# Binder design against a helical site on an NYN domain-containing protein

A methionine lies at the heart of this site, with leucines, valines and a tyrosine nearby and charged and polar side chains around the rim. The target is an NYN domain-containing protein from the Bacteria candidate phyla, and the binder is a 69-residue minibinder. All structures and outcomes here come from computation, not experiment.

Target sequence: MIENKKSLEKPVYAFIDSQNLNLGVRSQGWKLDWRKFRQYLRNKYNVANAFAFIGYKAGNEKLYLQLQEMGYLVILKPTLELPDGSVKGNVDAELVLHTMVQFKNFNKAIIVSGDGDFHCLVEYLDQHEKIFHLFAPNKHYSSIYLEVP

Starting binder: QLSEEEIYEFFREIFRRLERRMPPSDESRAARLVFEAALAFERIGSSDDFDELVEELVAFLIRRAREEQ

Predicted structure:
């Protein structure tokens, strides 16, 4: 009975640009512990689903399996590096697409990205009162990556 | 009506056609076009003419991208 009333509140989802996050953290002299980060999201923000967007590279299959074992929903960008060379921007597009398709399924979203390519998405989420946090490894919101002693 | 997987495949087809006709200038523009396509898809609803809907969205997105220049 309590579950029915409380379950009218949809869960928190996280949408993570994994390449951007990893690069941003490393540029600050850190290496992200992905397992601790997933636990942090669950414990601090009660994140039910954490989508990790990452470009597919042959030979990295063990990494993708480890991320899944840690509790991420790994979304692999297809490696359609056609001769036209227009593939690099698609991780951002995949993140936006999945966030919009999942829009009805979550109450609040956490967007983890270090650049401003998501302005329209973040503004739309904010207008619908669905933005919880924006984590940027290169900005003020990246304090969780800089963990000061 | 459509499963989440079918929706993703639908959008991937749209962007495949878009990329062939209008190469992206940067990642920021690509992400914005995806956002606009998702909004347009929500308004169009459940059209049964898959190819016609895809072409309508592609044409719409090309027009929007050119207006931003």
């Amino acid at each position: 009975m309590i579950e029915n009333k409380k379950s009218l509140e949809k869960p928190v989802y996280a949408f993570i640009d994994s390449q951007n996050l990893n690069l941003g953290v490393r540029s600050q002299g850190w290496k992200l512990d992905w397992r601790k980060f997933r636990q942090y999201l669950r414990n601090k923000y009660n994140v039910a689903n954490a989508f990790a967007f990452i470009g597919y590279k042959a030979g990295n299959e063990k990494l993708y399996l480890q991320l899944q074992e840690m509790g991420y929903l790994v979304i692999l960008k297809p490696t359609l590096e056609l001769p036209d060379g227009s593939v690099k921007g698609n991780v951002d597009a995949e993140l936006v697409l999945h966030t919009m398709v999942q829009f009805k399924n979550f109450n609040k979203a956490i967007i983890v990205s270090g650049d401003g390519d998501f302005h329209c998405l973040v503004e739309y989420l904010d207008q619908h009162e669905k933005i919880f946090h924006l984590f940027a490894p290169n900005k003020h919101y990246s304090s969780i990556y800089l963990e000061v002693p | 009506q459509l499963s989440e997987e079918e929706i993703y495949e639908f959008f991937r087809e749209i962007f495949r056609r878009l990329e062939r006709r209008m190469p992206p200038s940067d990642e920021s523009r690509a992400a914005r076009l995806v956002f606009e396509a998702a909004l347009a898809f929500e308004r169009i609803g459940s059209s049964d003419d898959f190819d016609e809907l895809v072409e309508e969205l592609v044409a719409f997105l090309i027009r929007r991208a050119r207006e931003e220049q």

The binder engages the site with two helices. On helix 1, I7, Y8 and F11 cover the target's L97, H98 and V101, while E4 and R12 make polar contacts. On helix 2, V34, F35, A38 and L39 cover the surface from the target's A93 through M100 to Y124. Each variant is built on the best design so far, called the working design, and compared with it. Changes always refer to binder residues.

## 1. F11Y+S28K+A38N

The predicted effect of F11Y+S28K+A38N is negative, and the changes are dropped. Before them, F11 rests on the target's L97, A38 on M100, and S28 grazes D117. The variant has no reliable binding pose. Adding polar groups against leucine and methionine may be costly, but no single change can be blamed.

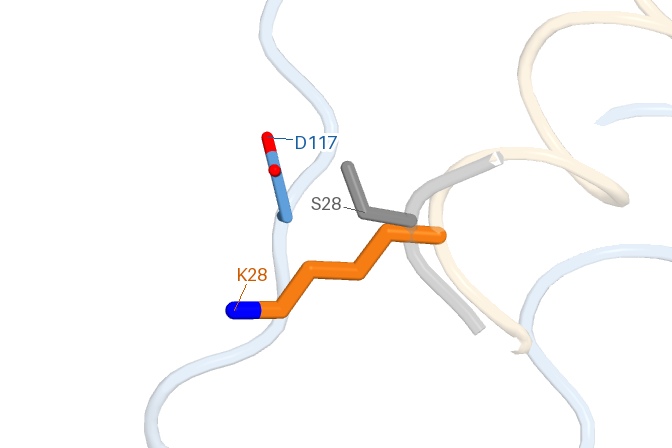
S28K near the target's D117, with the old side chain in gray, the new one in orange and target residues in blue. In every panel, a dashed line is a polar contact in that particular model; some don't hold up in repeat predictions, and the text doesn't count them.

## 2. R16Q+F35L

Predicted affinity falls with R16Q+F35L. R16 has no lasting contact, whereas F35 nestles among the target's M100, C120, L121 and Y124. No convincing complex emerges, plausibly because leucine fills that space less well than a ring.

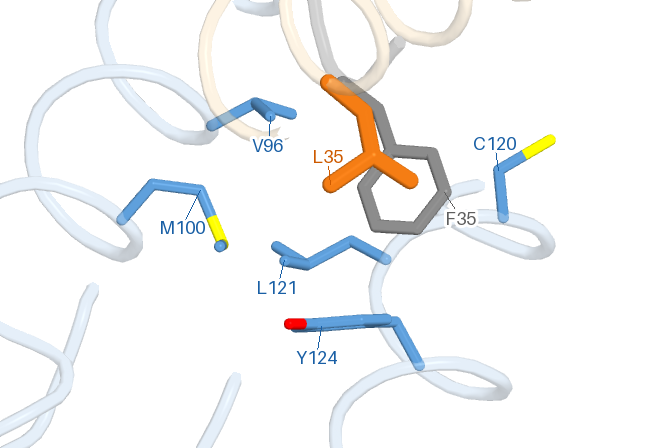
F35L among the target's V96, M100, C120, L121 and Y124.

## 3. Y8R+E19K+P24E

Y8R+E19K+P24E has a negative predicted effect. Y8 originally lies across the target's L97, H98 and V101 and hydrogen bonds to Q102, while E19 and loop residue P24 make no consistent contact. The variant's placement is uncertain. Trading an aromatic face for a flexible, charged chain is the likeliest cause.

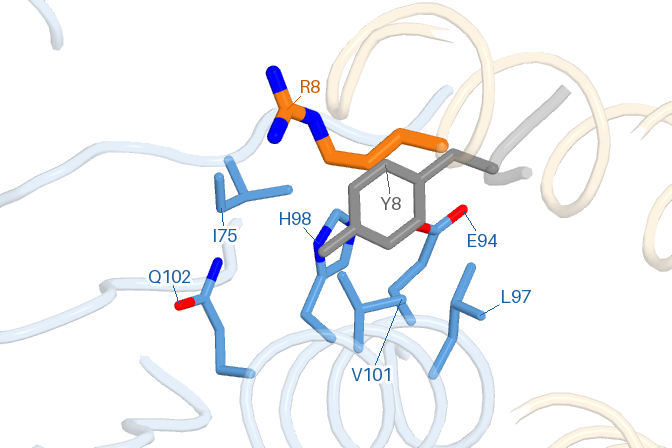
Y8R with the target's E94, L97, H98, V101 and Q102.

## 4. S28N+L39V

With S28N+L39V, predicted affinity drops. S28 only brushes the target's D117, but L39 reaches M100 and Y124. Valine is shorter and less suited to a helix, which may contribute, though the variant yields no dependable pose to inspect.

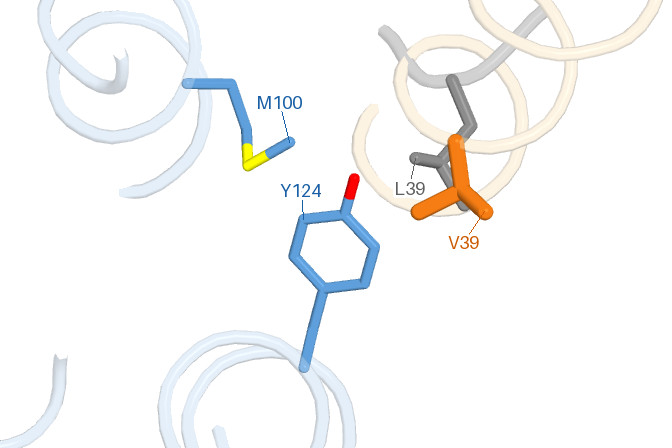
L39V beside the target's M100 and Y124.

## 5. I7V+Y8S+R16Q

For I7V+Y8S+R16Q, the predicted effect is negative. R16 is outside the interface, but I7 and Y8 both cover the target's V101, and Y8 extends to L97 and H98. Shrinking both probably strips away hydrophobic contact, and the model no longer settles on a binding mode.

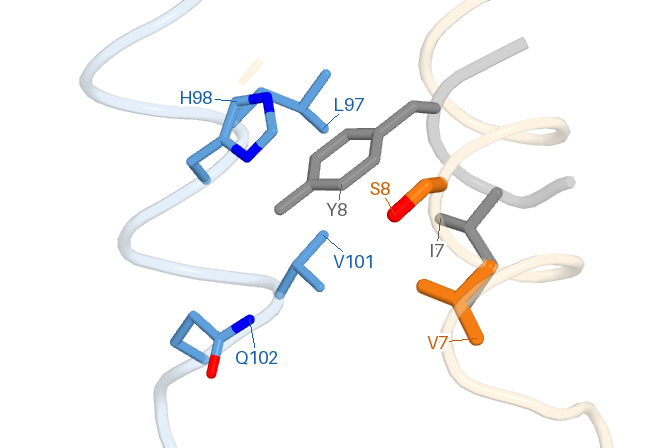
Y8S and I7V facing the target's L97, H98, V101 and Q102.

## 6. R12L+E19D+E27Y

Predicted affinity falls under R12L+E19D+E27Y. In the working design, R12 forms a salt bridge with the target's E94, and E27 leans on K88 and hydrogen bonds to the G89 backbone. E19 has no regular partner. Leucine cannot keep the salt bridge and tyrosine removes an acid near a lysine, but without a trustworthy pose the cause stays open.

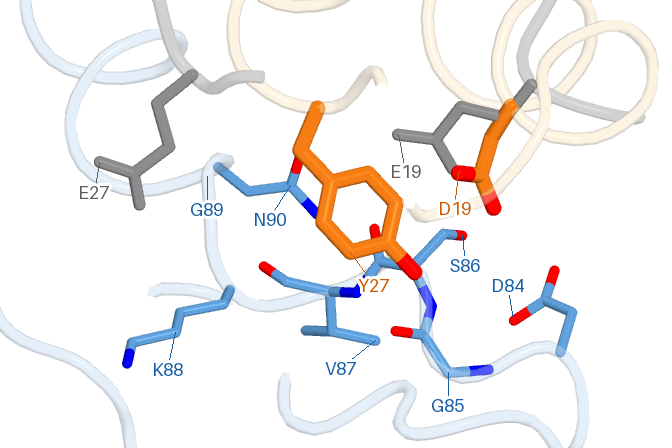
E27Y and E19D, overlaid on the earlier design's pose, with the target's K88, G89 and N90.

## 7. R16M+E19T+E27K

R16M+E19T+E27K lowers predicted affinity, so the starting binder remains the working design. Of these positions, only E27 steadily touches the target, at K88 and G89. The variant cannot be placed with confidence, perhaps because the new lysine repels K88.

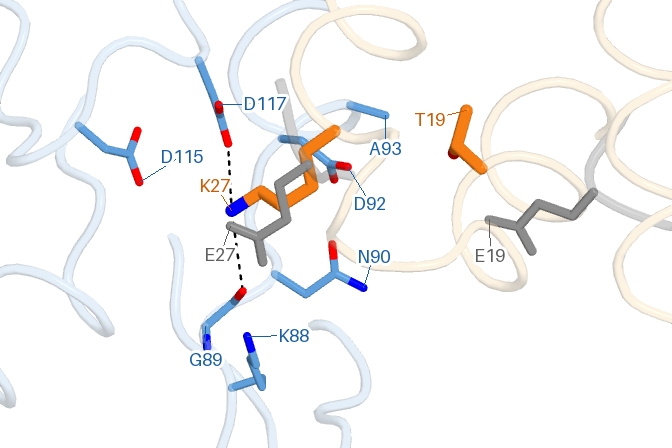
E27K and E19T with the target's K88, G89, N90 and D92.

## 8. I7L

Predicted affinity rises with I7L, which is carried forward. Both side chains sit against the target's V101, so the contacts alone do not explain the gain. Leucine may fit the valine better, and it generally favors a helix more than isoleucine does.

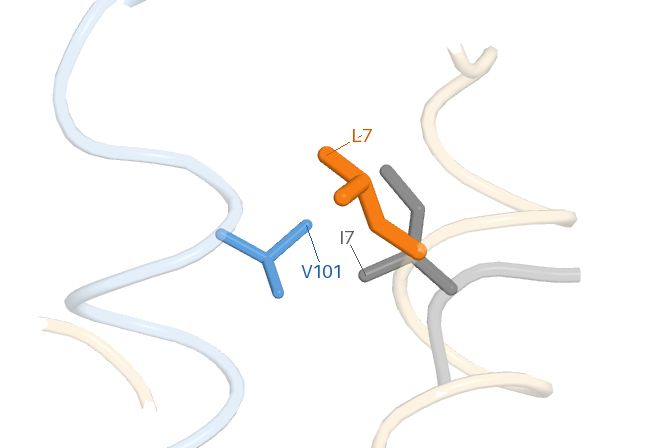
I7L against the target's V101.

## 9. A31F+A38F

The predicted effect of A31F+A38F is negative, and the pair is dropped. Position 31 extends its reach from the target's D92 to V96, D117 and F118, and position 38 adds L97 to M100. However, the binder's R32 loses C120 and F35 loses M100. The two new rings may crowd out existing packing, and F31 lies against acidic side chains that suit it poorly.

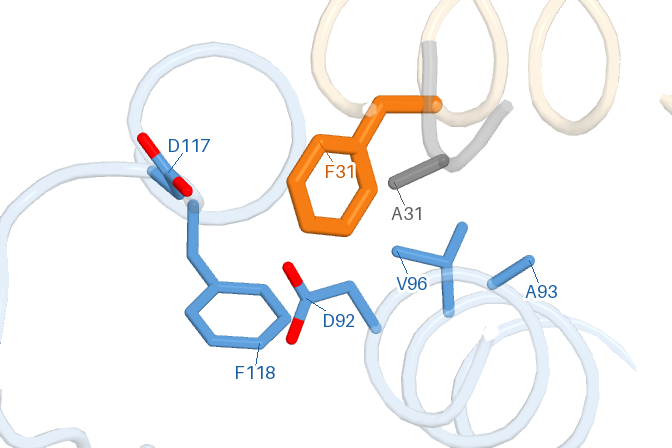
A31F among the target's D92, A93, V96, D117 and F118.

## 10. E4D

E4D makes predicted affinity fall and is not kept. E4 hydrogen bonds to the target's Q102 and N105. The shorter aspartate keeps N105, gives up Q102 and forms a salt bridge with K104, while the binder's F11 gains V101. These additions apparently do not make up for glutamate's reach.

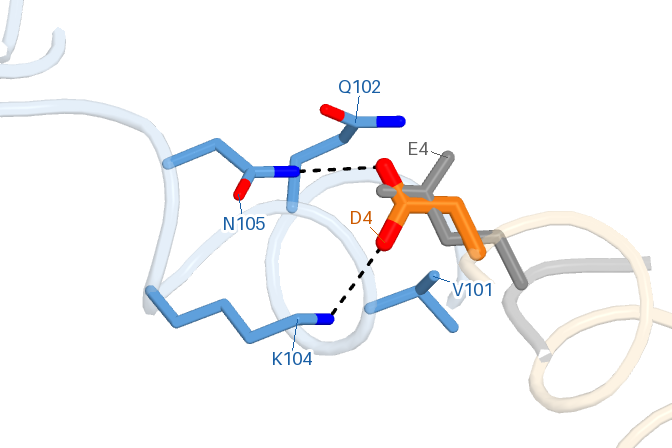
E4D with the target's V101, Q102, K104 and N105.

## 11. A38F+L39D

A38F+L39D has a positive predicted effect and becomes the working design. F38 covers the target's V101 as well as M100, and D39 replaces leucine's nonpolar contact with Y124 by a hydrogen bond. The binder shifts, and its E27, A31 and R32 let go of N90, D92 and C120, respectively. A ring on the hydrophobic surface and an acid beside the tyrosine seem to suit this pose, though their contributions cannot be separated.

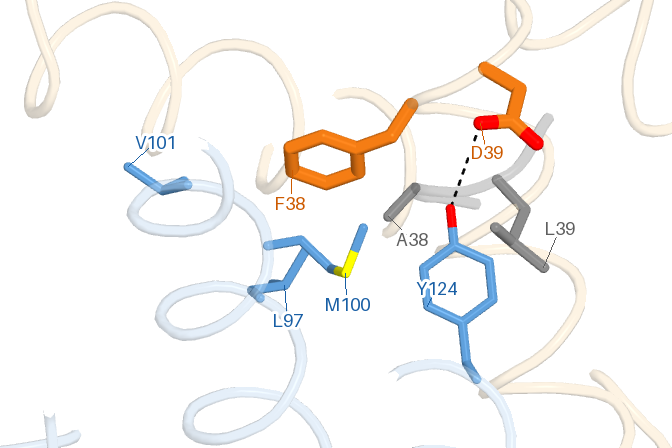
A38F and L39D with the target's L97, M100, V101 and Y124.

## 12. E4M+F15I+V34Y

Predicted affinity falls sharply with E4M+F15I+V34Y. Beforehand, E4 touches the target's V101 and hydrogen bonds to Q102 and N105, V34 sits against V96 and L97, and F15 has no stable contact. No credible pose remains. Methionine is a poor substitute for those hydrogen bonds, and tyrosine may be too bulky at position 34.

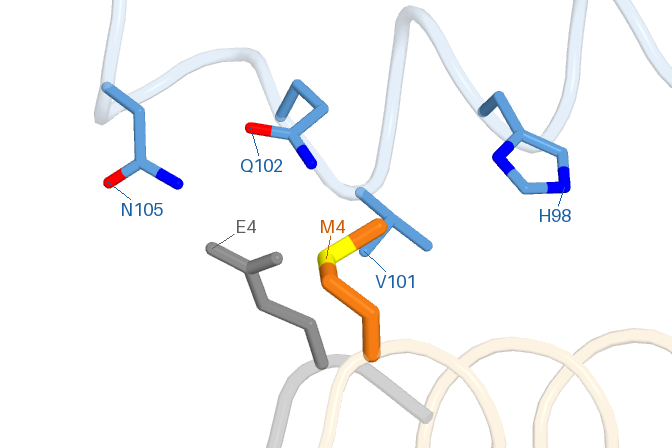
E4M near the target's H98, V101, Q102 and N105.

## 13. F11L+E19R+A31F

F11L+E19R+A31F raises predicted affinity, and all three changes are kept. Where A31 only skimmed the target's C120, F31 settles against A93, V96 and C120. L11 trades firm contact with L97 for light contact with L97, M100 and V101, and R19 loses glutamate's faint touch on K88. The binder's F15 gains A93, while V34 loses V96 and R12 loses its salt bridge to E94.

F31 has more hydrophobic partners here than in variant 9. The shifted pose or the smaller L11 may make room for it.

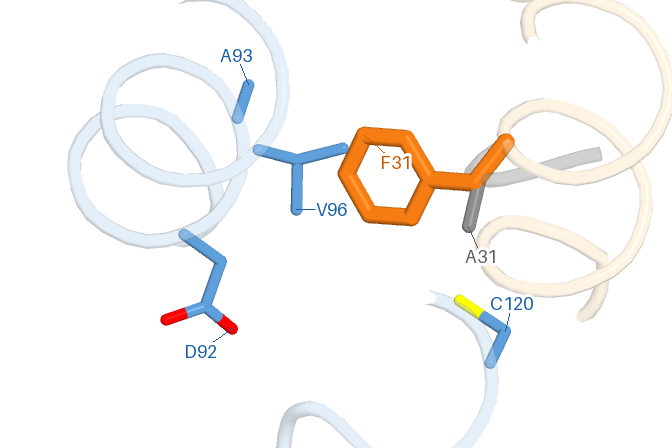
A31F with the target's D92, A93, V96 and C120.

## 14. L2Y+D26S+A30L

The predicted effect is positive for L2Y+D26S+A30L, which becomes the working design. Loop residue Y2 newly grazes the target's K104, while loop position 26 and helix 2 position 30 make no steady contact before or after. The binder's S28 gains C120. The contacts explain little here, and the benefit may be indirect.

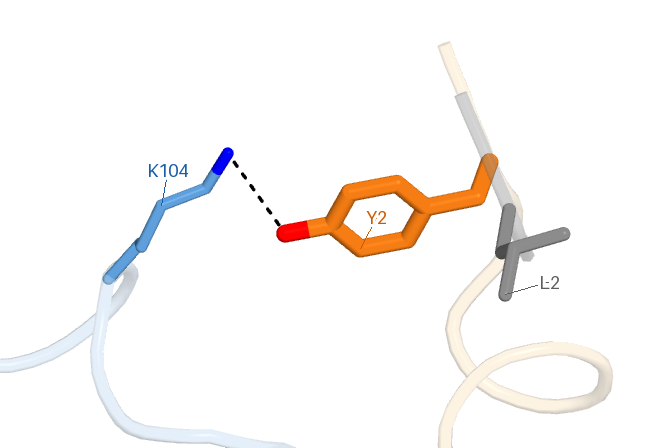
L2Y near the target's K104.

## 15. Y8L+S28M+F38M

Y8L+S28M+F38M has a strongly negative predicted effect. L8 still meets the target's L97, H98 and V101 but loses the contact and hydrogen bond that Y8 now makes with E94. M38 keeps M100 but not F103, and M28 adds H119 to C120. The binder's R12 regains its salt bridge to E94, while E42 loses its own to K104. Removing both rings probably costs more than the new contacts return.

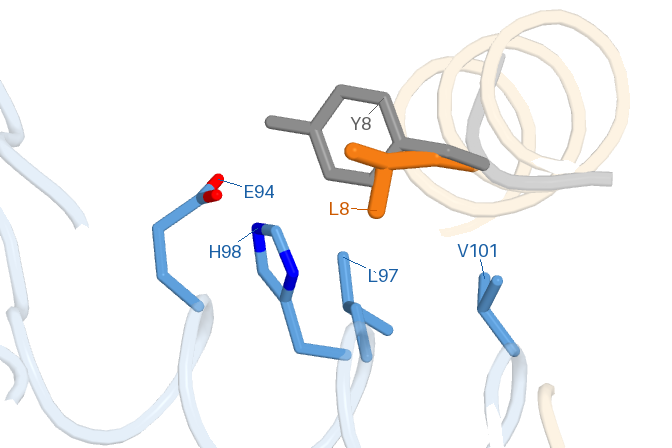
Y8L with the target's E94, L97, H98 and V101.

## 16. E4D

On this background, E4D leaves predicted affinity about the same and is not adopted. D4 still touches the target's V101, but the hydrogen bonds to Q102 and N105 disappear, as does the salt bridge from the binder's E42 to K104. The contacts do not show why this is tolerated. Compared with variant 10, a stronger hydrophobic core may depend less on its rim.

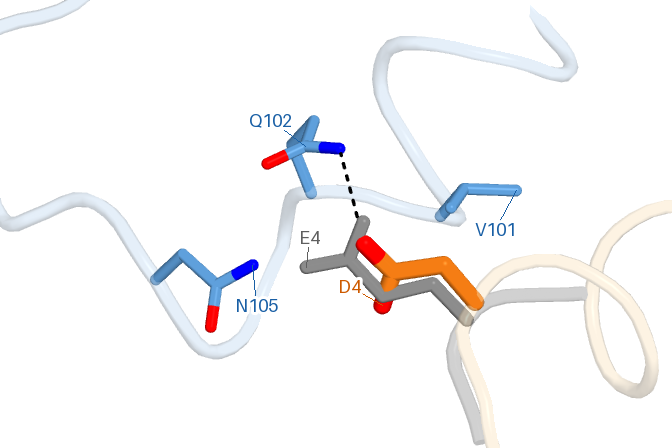
E4D with the target's V101, Q102 and N105.

## The best design

Variant 14 is the best overall, with a confidently modelled interface and far higher predicted affinity than the start. It carries L2Y+I7L+F11L+E19R+D26S+A30L+A31F+A38F+L39D.

Final binder: QYSEEELYEFLREIFRRLRRRMPPSSESRLFRLVFEAFDAFERIGSSDDFDELVEELVAFLIRRAREEQ

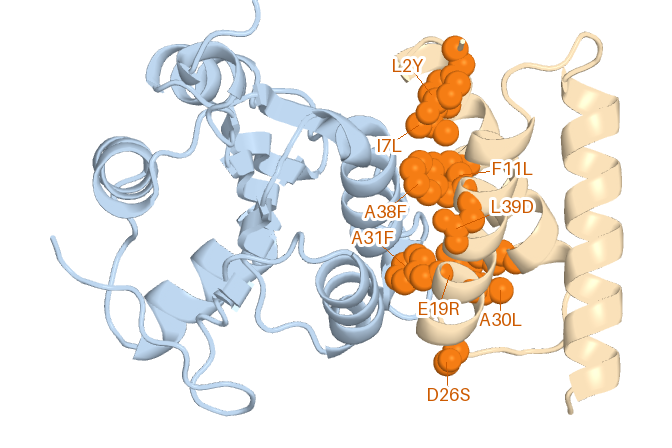
The final complex, with the target in pale blue, the binder in pale orange and side chains that differ from the start as orange spheres.

## What this target wants

The predictions favor an aromatic face on helix 2: F31 against the target's A93, V96 and C120, F35 among V96, M100, C120, L121 and Y124, and F38 on M100 and F103. On helix 1, they favor L7 against V101 and Y8 across L97, H98 and V101, where it can also hydrogen bond to E94.

At the rim, the best model uses polar partners. The binder's E4 meets Q102 and N105, R32 meets E123, D39 meets Y124 and E42 meets K104. An extra salt bridge alone does not ensure a predicted gain.

The predictions disfavor replacing Y8, shrinking F35 or F38, enlarging V34 and putting polar groups against the hydrophobic center, although each was tried only alongside other changes. Added bulk needs checking in context, since F31 and F38 fare poorly when introduced together on an earlier design, yet both belong to the best one.